Side-chain swaps in a nanobody against ribosomal protein L9

The target is eukaryotic ribosomal protein L9, a component of the large (60S) ribosomal subunit. The sequence used may represent a single domain.

Target sequence: MIVGVTKGFEYKMRFVYAHFPINVTMANKGTRVEIRNFLGEKIVRVVECDPGVTVTRTVEVKDEIVLVGNDINCVSRTAALIQQICAVKRKDIRKFLDGIYVSAKGNVVKS

The binder is a 112-residue nanobody, and both chains are numbered sequentially rather than by an antibody scheme.

Starting nanobody: EVQLVESGGGLVQAGGSLRLSCVASGIIDSDTALAWYRQPPGNERDWVATIIRSLPMYADSVKGRFTVSRDNAKNTLYLQMNSLEPEDTATYYCWDNPRNIWGQGTLVTVSS

Predicted starting complex, target first:
Amino acid sequence: MIVGVTKGFEYKMRFVYAHFPINVTMANKGTRVEIRNFLGEKIVRVVECDPGVTVTRTVEVKDEIVLVGNDINCVSRTAALIQQICAVKRKDIRKFLDGIYVSAKGNVVKS
Amino acid sequence: EVQLVESGGGLVQAGGSLRLSCVASGIIDSDTALAWYRQPPGNERDWVATIIRSLPMYADSVKGRFTVSRDNAKNTLYLQMNSLEPEDTATYYCWDNPRNIWGQGTLVTVSS
């Protein structure tokens, strides 16, 4: 049995902001991601993780979340949704770097 | 409670085309991420495509053949499937991501 040799895939994402710190919270045991204060907006941005993906907040690294799952496609797609839900609605989004971006990709090392 | 209903499935020969629809009973705005998944017989549900705002994303296996789109005035998500292959045979489901709501599915069968 190879279950447990490789615990899964891991994407780390960092929050980038100039003025308004991005607030990220998780619900439903890490399967629902809620993003607040993006560019100071009151709207809550919600992403439901793909099946098998969970998100946690890094304890020692500020402004970072970690996505973990057994299927790299599910993990990468959840990361893409988080990144895209923070896209600026204004026409010239090149001027706004605020968002949540993938900073590292890897495998989960044994628990 | 919002419900999603898929339609447009059926039997089609390889190389053919189908257009699937997913109608929501509630309002779908442009910021709602909507997706298509499919479940081949006896297999797990696989991602097909997602659209958020006007930005589509596709699984590699369908890129170039399938087009996802939305009509927010009709609360409808579409999947245009061209150049269908037998491997595309599956029940197709739509997913409202922020609400975590799935439709009941529509069967697509592609014969050789």

The site on the target spans a helix bearing Arg77, Leu81, Gln84 and Ile85, the following loop with Ala87 and Lys89, and a neighbouring stretch from Ile43 to Asp50, flanked by Arg32. At the outset, the nanobody's CDR2 lies against the helix, CDR3 follows the neighbouring stretch, and Asp31 of CDR1 forms a salt bridge with target Lys89.

All structures and binding effects described here are computed, and none has been measured. Each variant is built on and compared with the working design, meaning the best one so far. Swapped residues always belong to the nanobody.

Variant 1. Two swaps are made together: arginine in place of Leu55, which rests against target Gln84, and arginine in place of Pro98, which lies on target Val46 and hydrogen-bonds through its backbone to target Arg32. Predicted binding is improved, and this becomes the working design. Arg98 keeps both contacts and adds a hydrogen bond to the backbone of target Val44, whereas Arg55 only grazes the surface. Nanobody Ala33 and Met57 also settle onto target Leu81 and Gln84, respectively. The added bond is a plausible contributor, but the two swaps are not tested separately.

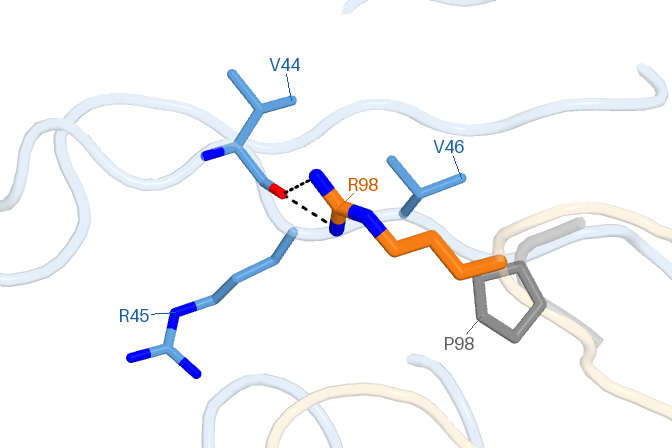
Arginine in place of Pro98 near target Val44, Arg45 and Val46, with the old side chain gray, the new one orange and target residues blue. Here and below, any dashes link polar atoms that lie close in one sampled model; a bond that most other predictions lack is treated as absent in the text.

Variant 2. Histidine goes in place of Asn97, a CDR3 residue that lies against target Glu48 and hydrogen-bonds to its backbone. The variant ranks far lower. No reliable bound arrangement emerges, so new contacts cannot be assigned. The ring may be unable to reproduce the bond made by the compact amide.

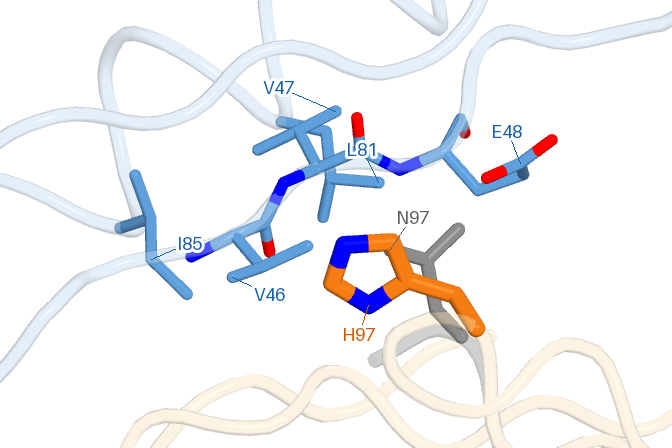
Histidine in place of Asn97, overlaid on the earlier pose near target Val46, Val47 and Glu48.

Variant 3. Leucine in place of Asp31 is combined with valine in place of Asn97. In the working design, Asp31 only brushes target Ile43, Arg45 and Ile85, while Asn97 bonds to the backbone of target Glu48. Predicted binding is greatly reduced, and the nanobody's placement becomes uncertain. Valine has no side-chain group for hydrogen bonding, though the loss of the aspartate could also be responsible.

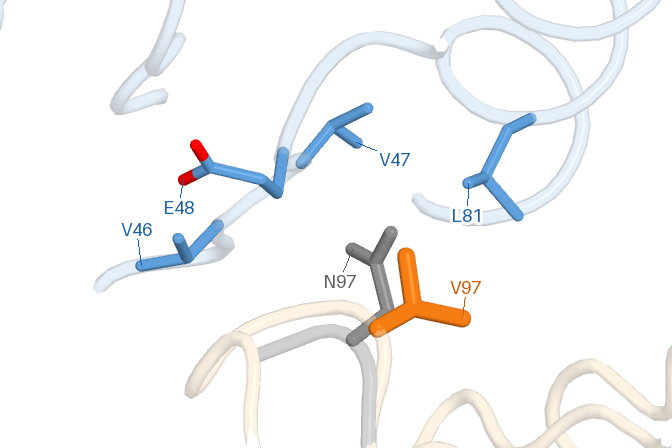
Valine in place of Asn97, overlaid on the earlier pose near target Val46, Val47, Glu48 and Leu81.

Variant 4. This variant carries tyrosine in place of Arg98, which touches target Arg32, Val44 and Val46. The swap is expected to reduce affinity. Tyr98 preserves the contacts with Arg32 and Val46 but not the bond to the Val44 backbone, which a long, flexible arginine is probably better able to reach.

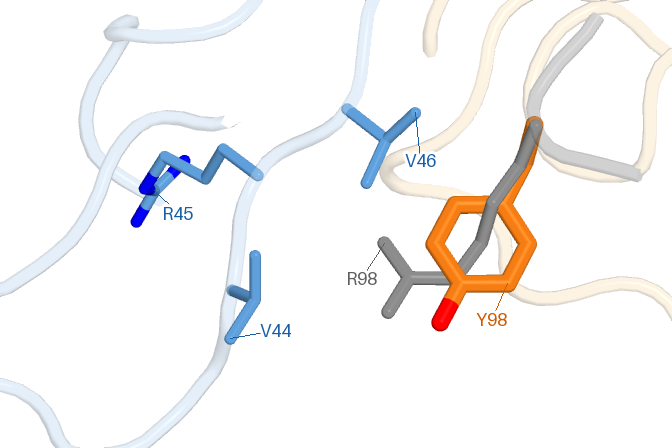
Tyrosine in place of Arg98 beside target Val44, Arg45 and Val46.

Variant 5. In CDR2, tyrosine is put in place of Met57, which leans on target Gln84. Predicted binding falls sharply, and the model finds no dependable docking position. Methionine can bend to follow the helix surface, where a broad, rigid ring may not fit.

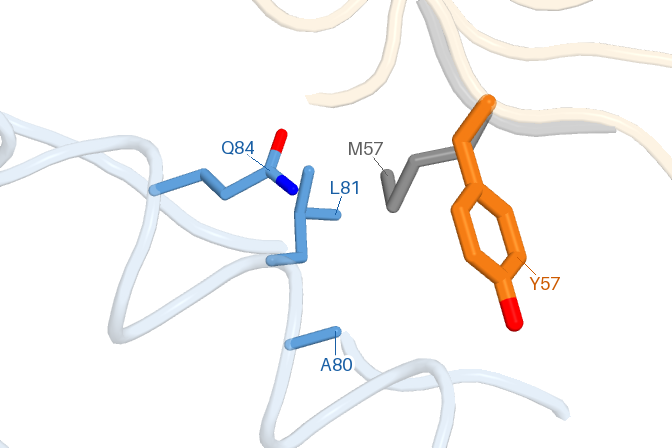
Tyrosine in place of Met57, overlaid on the earlier pose near target Ala80, Leu81 and Gln84.

Variant 6. The swaps are valine in place of Ile52 and lysine in place of Arg53. Ile52 covers target Leu81, Gln84 and Ile85. Arg53 bonds to the backbone of target Ala87 and touches target Lys89, but sits near the like charge of target Arg45. Predicted binding is essentially unchanged, and the working design stays. Val52 retains only Ile85, while Lys53 loses both arginine contacts and remains close to Arg45. The swaps could each be neutral or could offset one another.

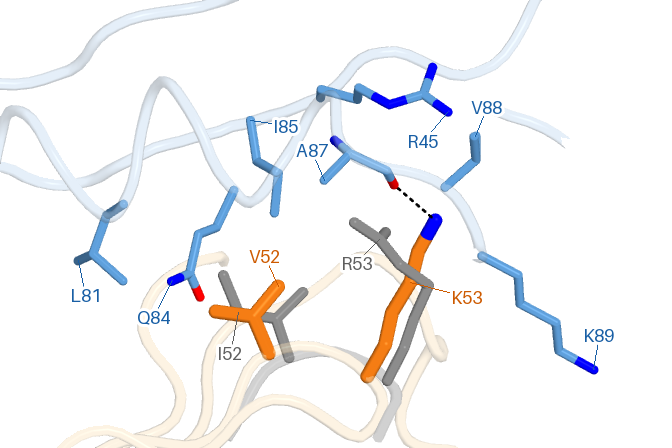
Valine in place of Ile52 and lysine in place of Arg53, with target Arg45, Gln84, Ile85, Ala87 and Lys89.

Variant 7. Proline is introduced in place of Ala33, the CDR1 residue that meets target Leu81. This design ranks much lower. Pro33 touches both Leu81 and target Ile85, so the contacts do not explain the result. Proline removes a backbone hydrogen-bond donor and restricts the chain, which may strain the end of CDR1.

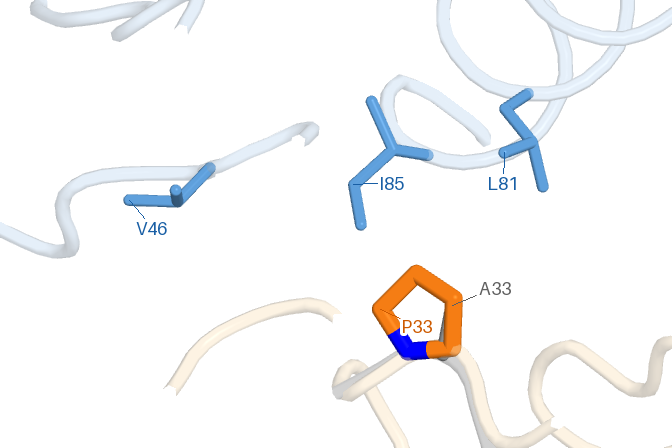
Proline in place of Ala33 near target Val46, Leu81 and Ile85.

Variant 8. Here serine stands in place of Asn100, a CDR3 residue in contact with target Glu48. A large reduction in affinity is expected, and no well-defined complex is obtained. Serine is still polar but may be too short to reach the glutamate or to support the shape of the loop.

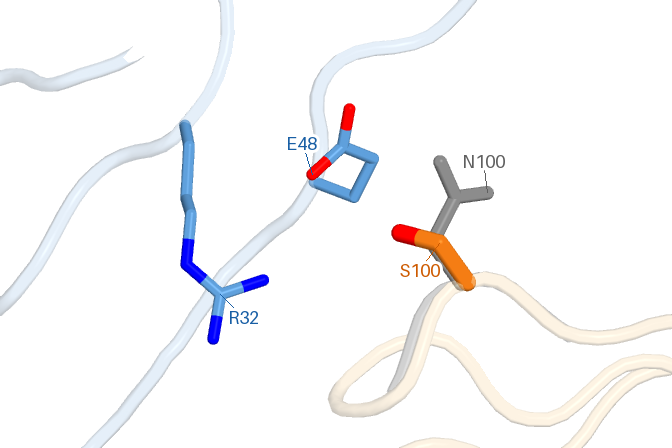
Serine in place of Asn100, overlaid on the earlier pose near target Arg32 and Glu48.

Variant 9. Valine in place of Ile52 is now tested alone, at the position covering target Leu81, Gln84 and Ile85. The swap is expected to enhance affinity and is carried forward. Val52 rests only on Ile85, but nanobody Met57 gains contact with Leu81. Removing one carbon may let CDR2 seat more comfortably on the helix. By inference, Lys53 cancels this benefit in variant 6.

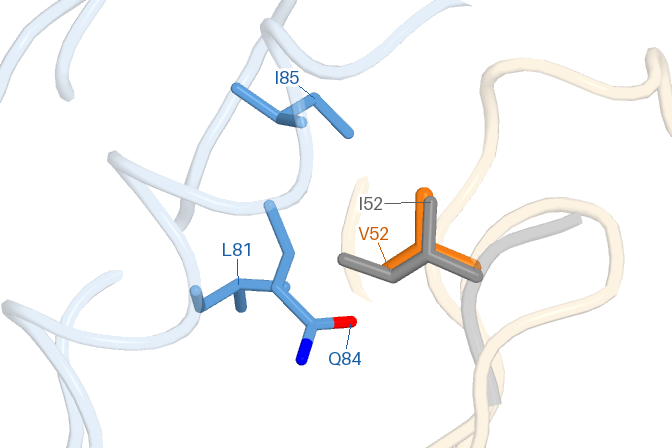
Valine in place of Ile52 against target Leu81, Gln84 and Ile85.

Variant 10. The swap is isoleucine in place of Thr50, a CDR2 residue at the edge of contact with target Leu81. Predicted binding is strongly reduced, leaving no trustworthy pose. Although a hydrophobic group beside leucine seems suitable, there may be no room for a larger one, or the threonine hydroxyl may matter within the nanobody.

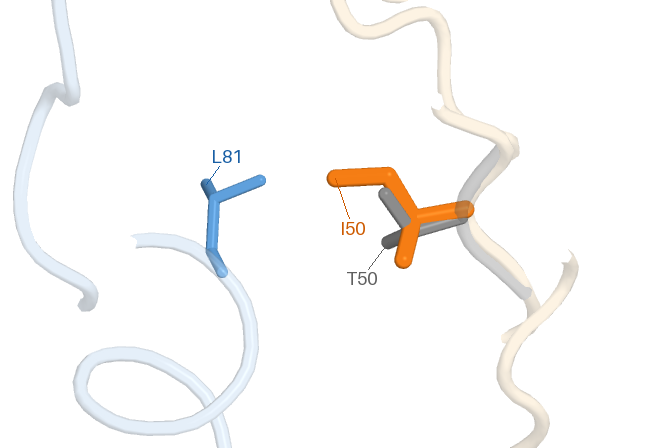
Isoleucine in place of Thr50 near target Leu81.

Variant 11. Phenylalanine is tried in place of Asn97, which now lies against target Val47 and Glu48 and still bonds to the Glu48 backbone. The result ranks far below the working design, with the binding geometry unresolved. As with histidine, a ring probably crowds a space suited to a small hydrogen-bonding side chain.

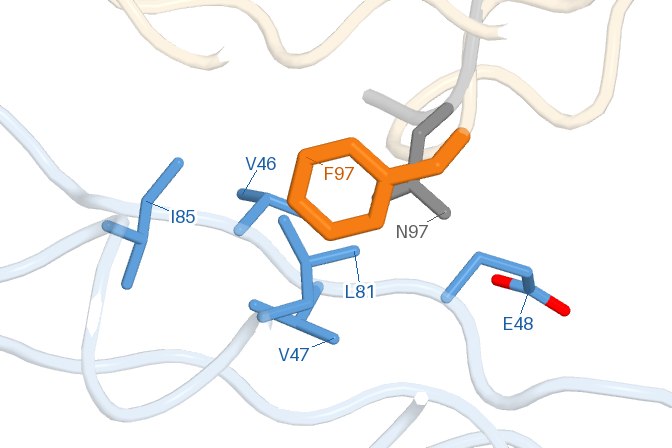
Phenylalanine in place of Asn97, overlaid on the earlier pose near target Val46, Val47 and Glu48.

Variant 12. Aspartate goes in place of Thr50, which makes only glancing contact with target Leu81. Predicted binding is much reduced, and the model cannot place the nanobody with confidence. Burying a charge beside leucine would be costly. Since isoleucine also fares poorly, the position seems to favor a small, uncharged residue.

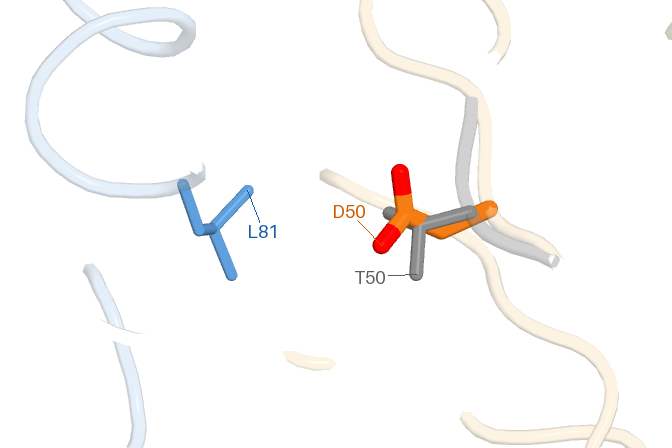
Aspartate in place of Thr50, overlaid on the earlier pose near target Leu81.

Variant 13. Tyrosine in place of Arg98 is examined with Val52 present, the arginine still engaging target Arg32, Val44 and Val46. The variant ranks lower. The bond to the Val44 backbone disappears again, and a new one from nanobody Arg53 to the backbone of target Ile85 apparently does not compensate.

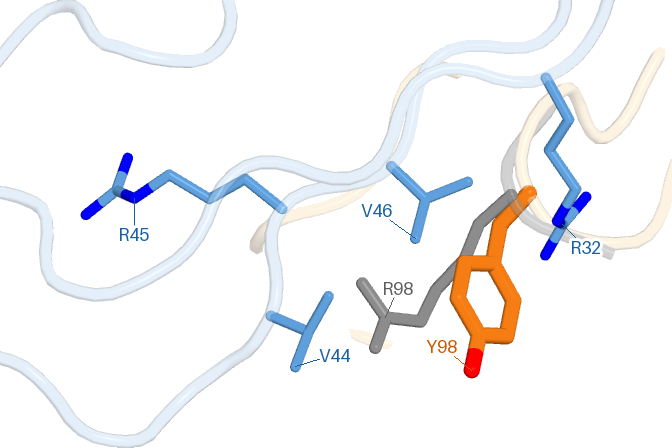
Tyrosine in place of Arg98 with target Arg32, Val44, Arg45 and Val46.

Variant 14. This design has glutamine in place of Pro56, a CDR2 residue that skims target Gln84. The swap is expected to reduce affinity substantially. Gln56 makes no lasting target contact, although nanobody Val52 gains target Leu81 and Gln84, and Arg53 bonds to the backbone of target Ala87. These gains do not account for the decline, which may instead reflect the loss of proline's stiffening effect on CDR2.

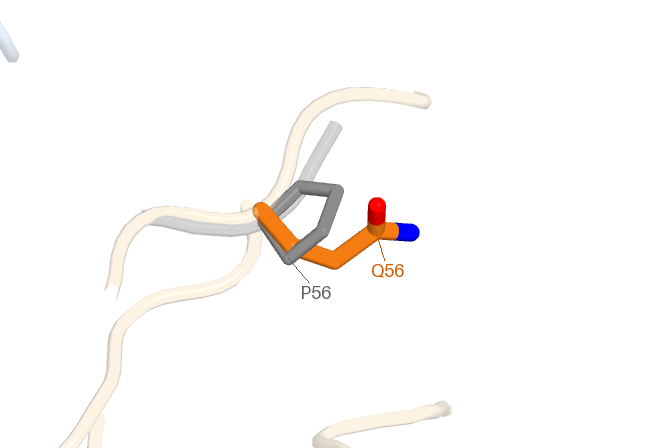
Glutamine in place of Pro56, with no target residue close enough to be drawn.

Variant 15. Glutamine in place of Val52, which sits on target Ile85, is paired with histidine in place of Pro56, which lightly touches target Gln84. Predicted binding drops steeply, and no convincing pose is found. Either a polar amide on the hydrophobic helix face or the loss of proline could be responsible.

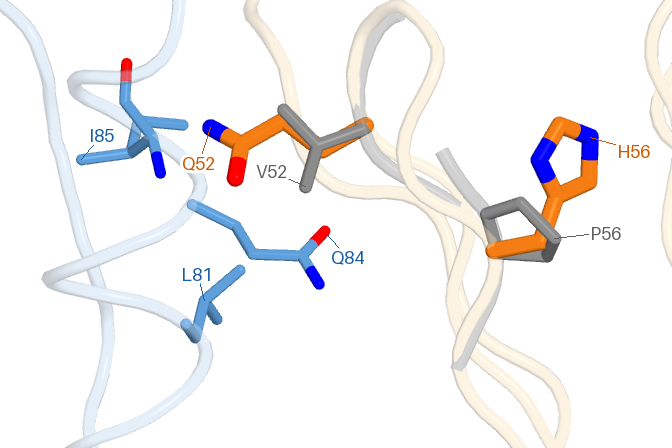
Glutamine in place of Val52 and histidine in place of Pro56, overlaid on the earlier pose near target Leu81, Gln84 and Ile85.

Variant 16. Valine in place of Ala33, which contacts target Leu81, accompanies histidine in place of Asn97, which contacts target Val47 and Glu48. The pair ranks far lower and yields no reliable complex. His97 alone produces a similar result in variant 2, so little can be concluded about Val33.

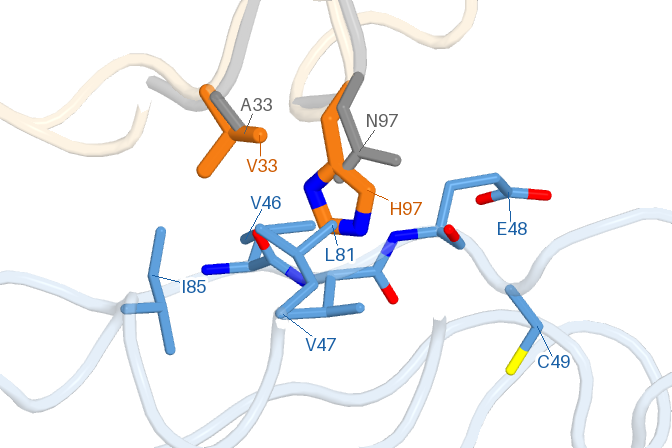
Valine in place of Ala33 and histidine in place of Asn97, overlaid on the earlier pose near target Val47, Glu48, Leu81 and Ile85.

Variant 17. Tyrosine is put in place of Arg53, which in the current working design only grazes target Ala87. Predicted binding is improved, and the swap is retained. Tyr53 lies across target Ile85 and Ala87 and hydrogen-bonds to target Arg45 and the Ile85 backbone, while nanobody Val52 shifts from Ile85 to target Leu81. A neutral ring with a hydroxyl probably suits this spot because it covers the helix end and pairs with Arg45, which would repel arginine or lysine.

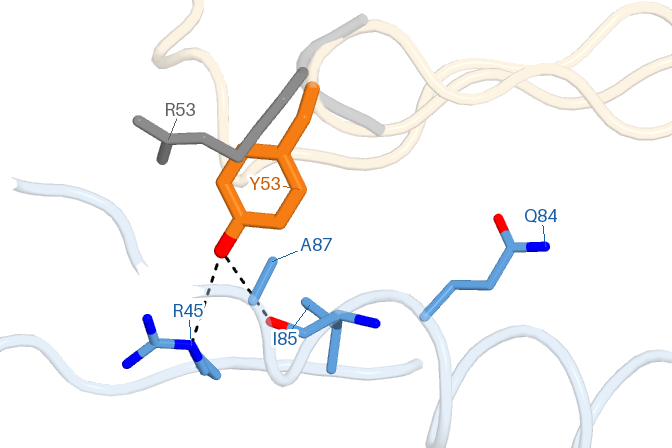
Tyrosine in place of Arg53 among target Arg45, Gln84, Ile85 and Ala87.

Variant 18. With Tyr53 present, tyrosine again goes in place of Arg98, which bonds to target Arg32 and Val44 and lies on target Val46. Predicted binding is reduced by a wide margin. Tyr98 keeps only the Val46 contact, nanobody Val52 leaves target Leu81, and Tyr53 loses its bond to target Arg45. The spread of these losses suggests that Arg98 helps position the wider interface.

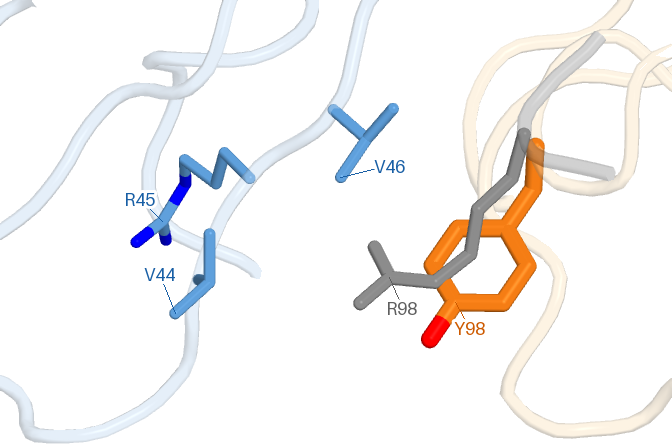
Tyrosine in place of Arg98 next to target Val44, Arg45 and Val46.

Variant 19. Lysine is used in place of Arg55, which brushes target Gln84 and Ala87. Predicted binding is about the same, and arginine is kept. Lys55 makes only slight contact with Gln84, consistent with a peripheral position where either long, basic side chain serves.

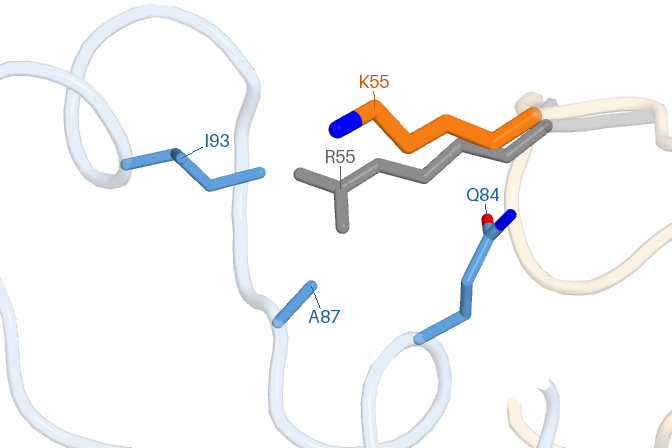
Lysine in place of Arg55 near target Gln84, Ala87 and Ile93.

The best design overall is variant 17, which combines Val52, Tyr53, Arg55 and Arg98. It ranks far higher than the starting nanobody, and its interface is predicted with confidence.

Final nanobody: EVQLVESGGGLVQAGGSLRLSCVASGIIDSDTALAWYRQPPGNERDWVATIVYSRPMYADSVKGRFTVSRDNAKNTLYLQMNSLEPEDTATYYCWDNRRNIWGQGTLVTVSS

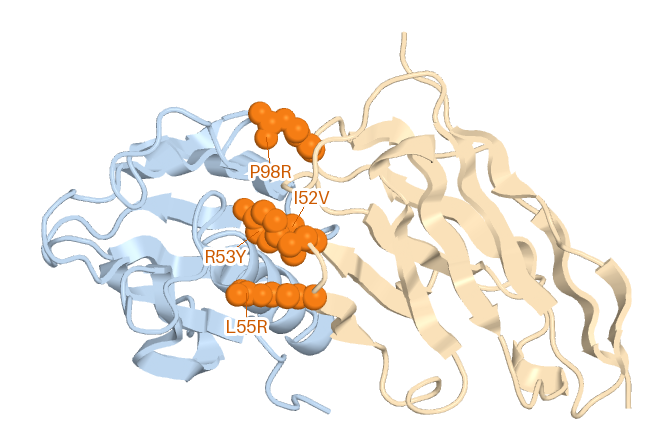
The final complex, with the target pale blue, the nanobody pale orange and side chains that differ from the start as orange spheres.

Against this target, the predictions favor a binder that joins two neighbouring surfaces. Along the strand, hydrogen bonds to the target backbone appear central. The nanobody supplies a compact amide at position 97 for target Glu48 and a long arginine at 98 for target Val44, with Asn100 and Trp95 also meeting Glu48. On the helix, modest nonpolar side chains are preferred: nanobody Ala33, Val52 and the flexible Met57 gather around target Leu81, and the latter two also reach target Gln84. At the helix end, position 53 does best with tyrosine, which covers target Ile85 and Ala87 and bonds to target Arg45.

Further contacts, not tested by swaps, join nanobody Ser30 to target Lys89, nanobody Tyr37 to target Asp50, and nanobody Trp47 to target Arg77. Position 55 accepts arginine or lysine. Thr50 and Pro56 are best retained despite their slight target contact, probably because they shape CDR2. The predictions argue against rings at 97, tyrosine at 57 or 98, proline at 33, shortening Asn100 to serine, and positive charge at 53 beside target Arg45.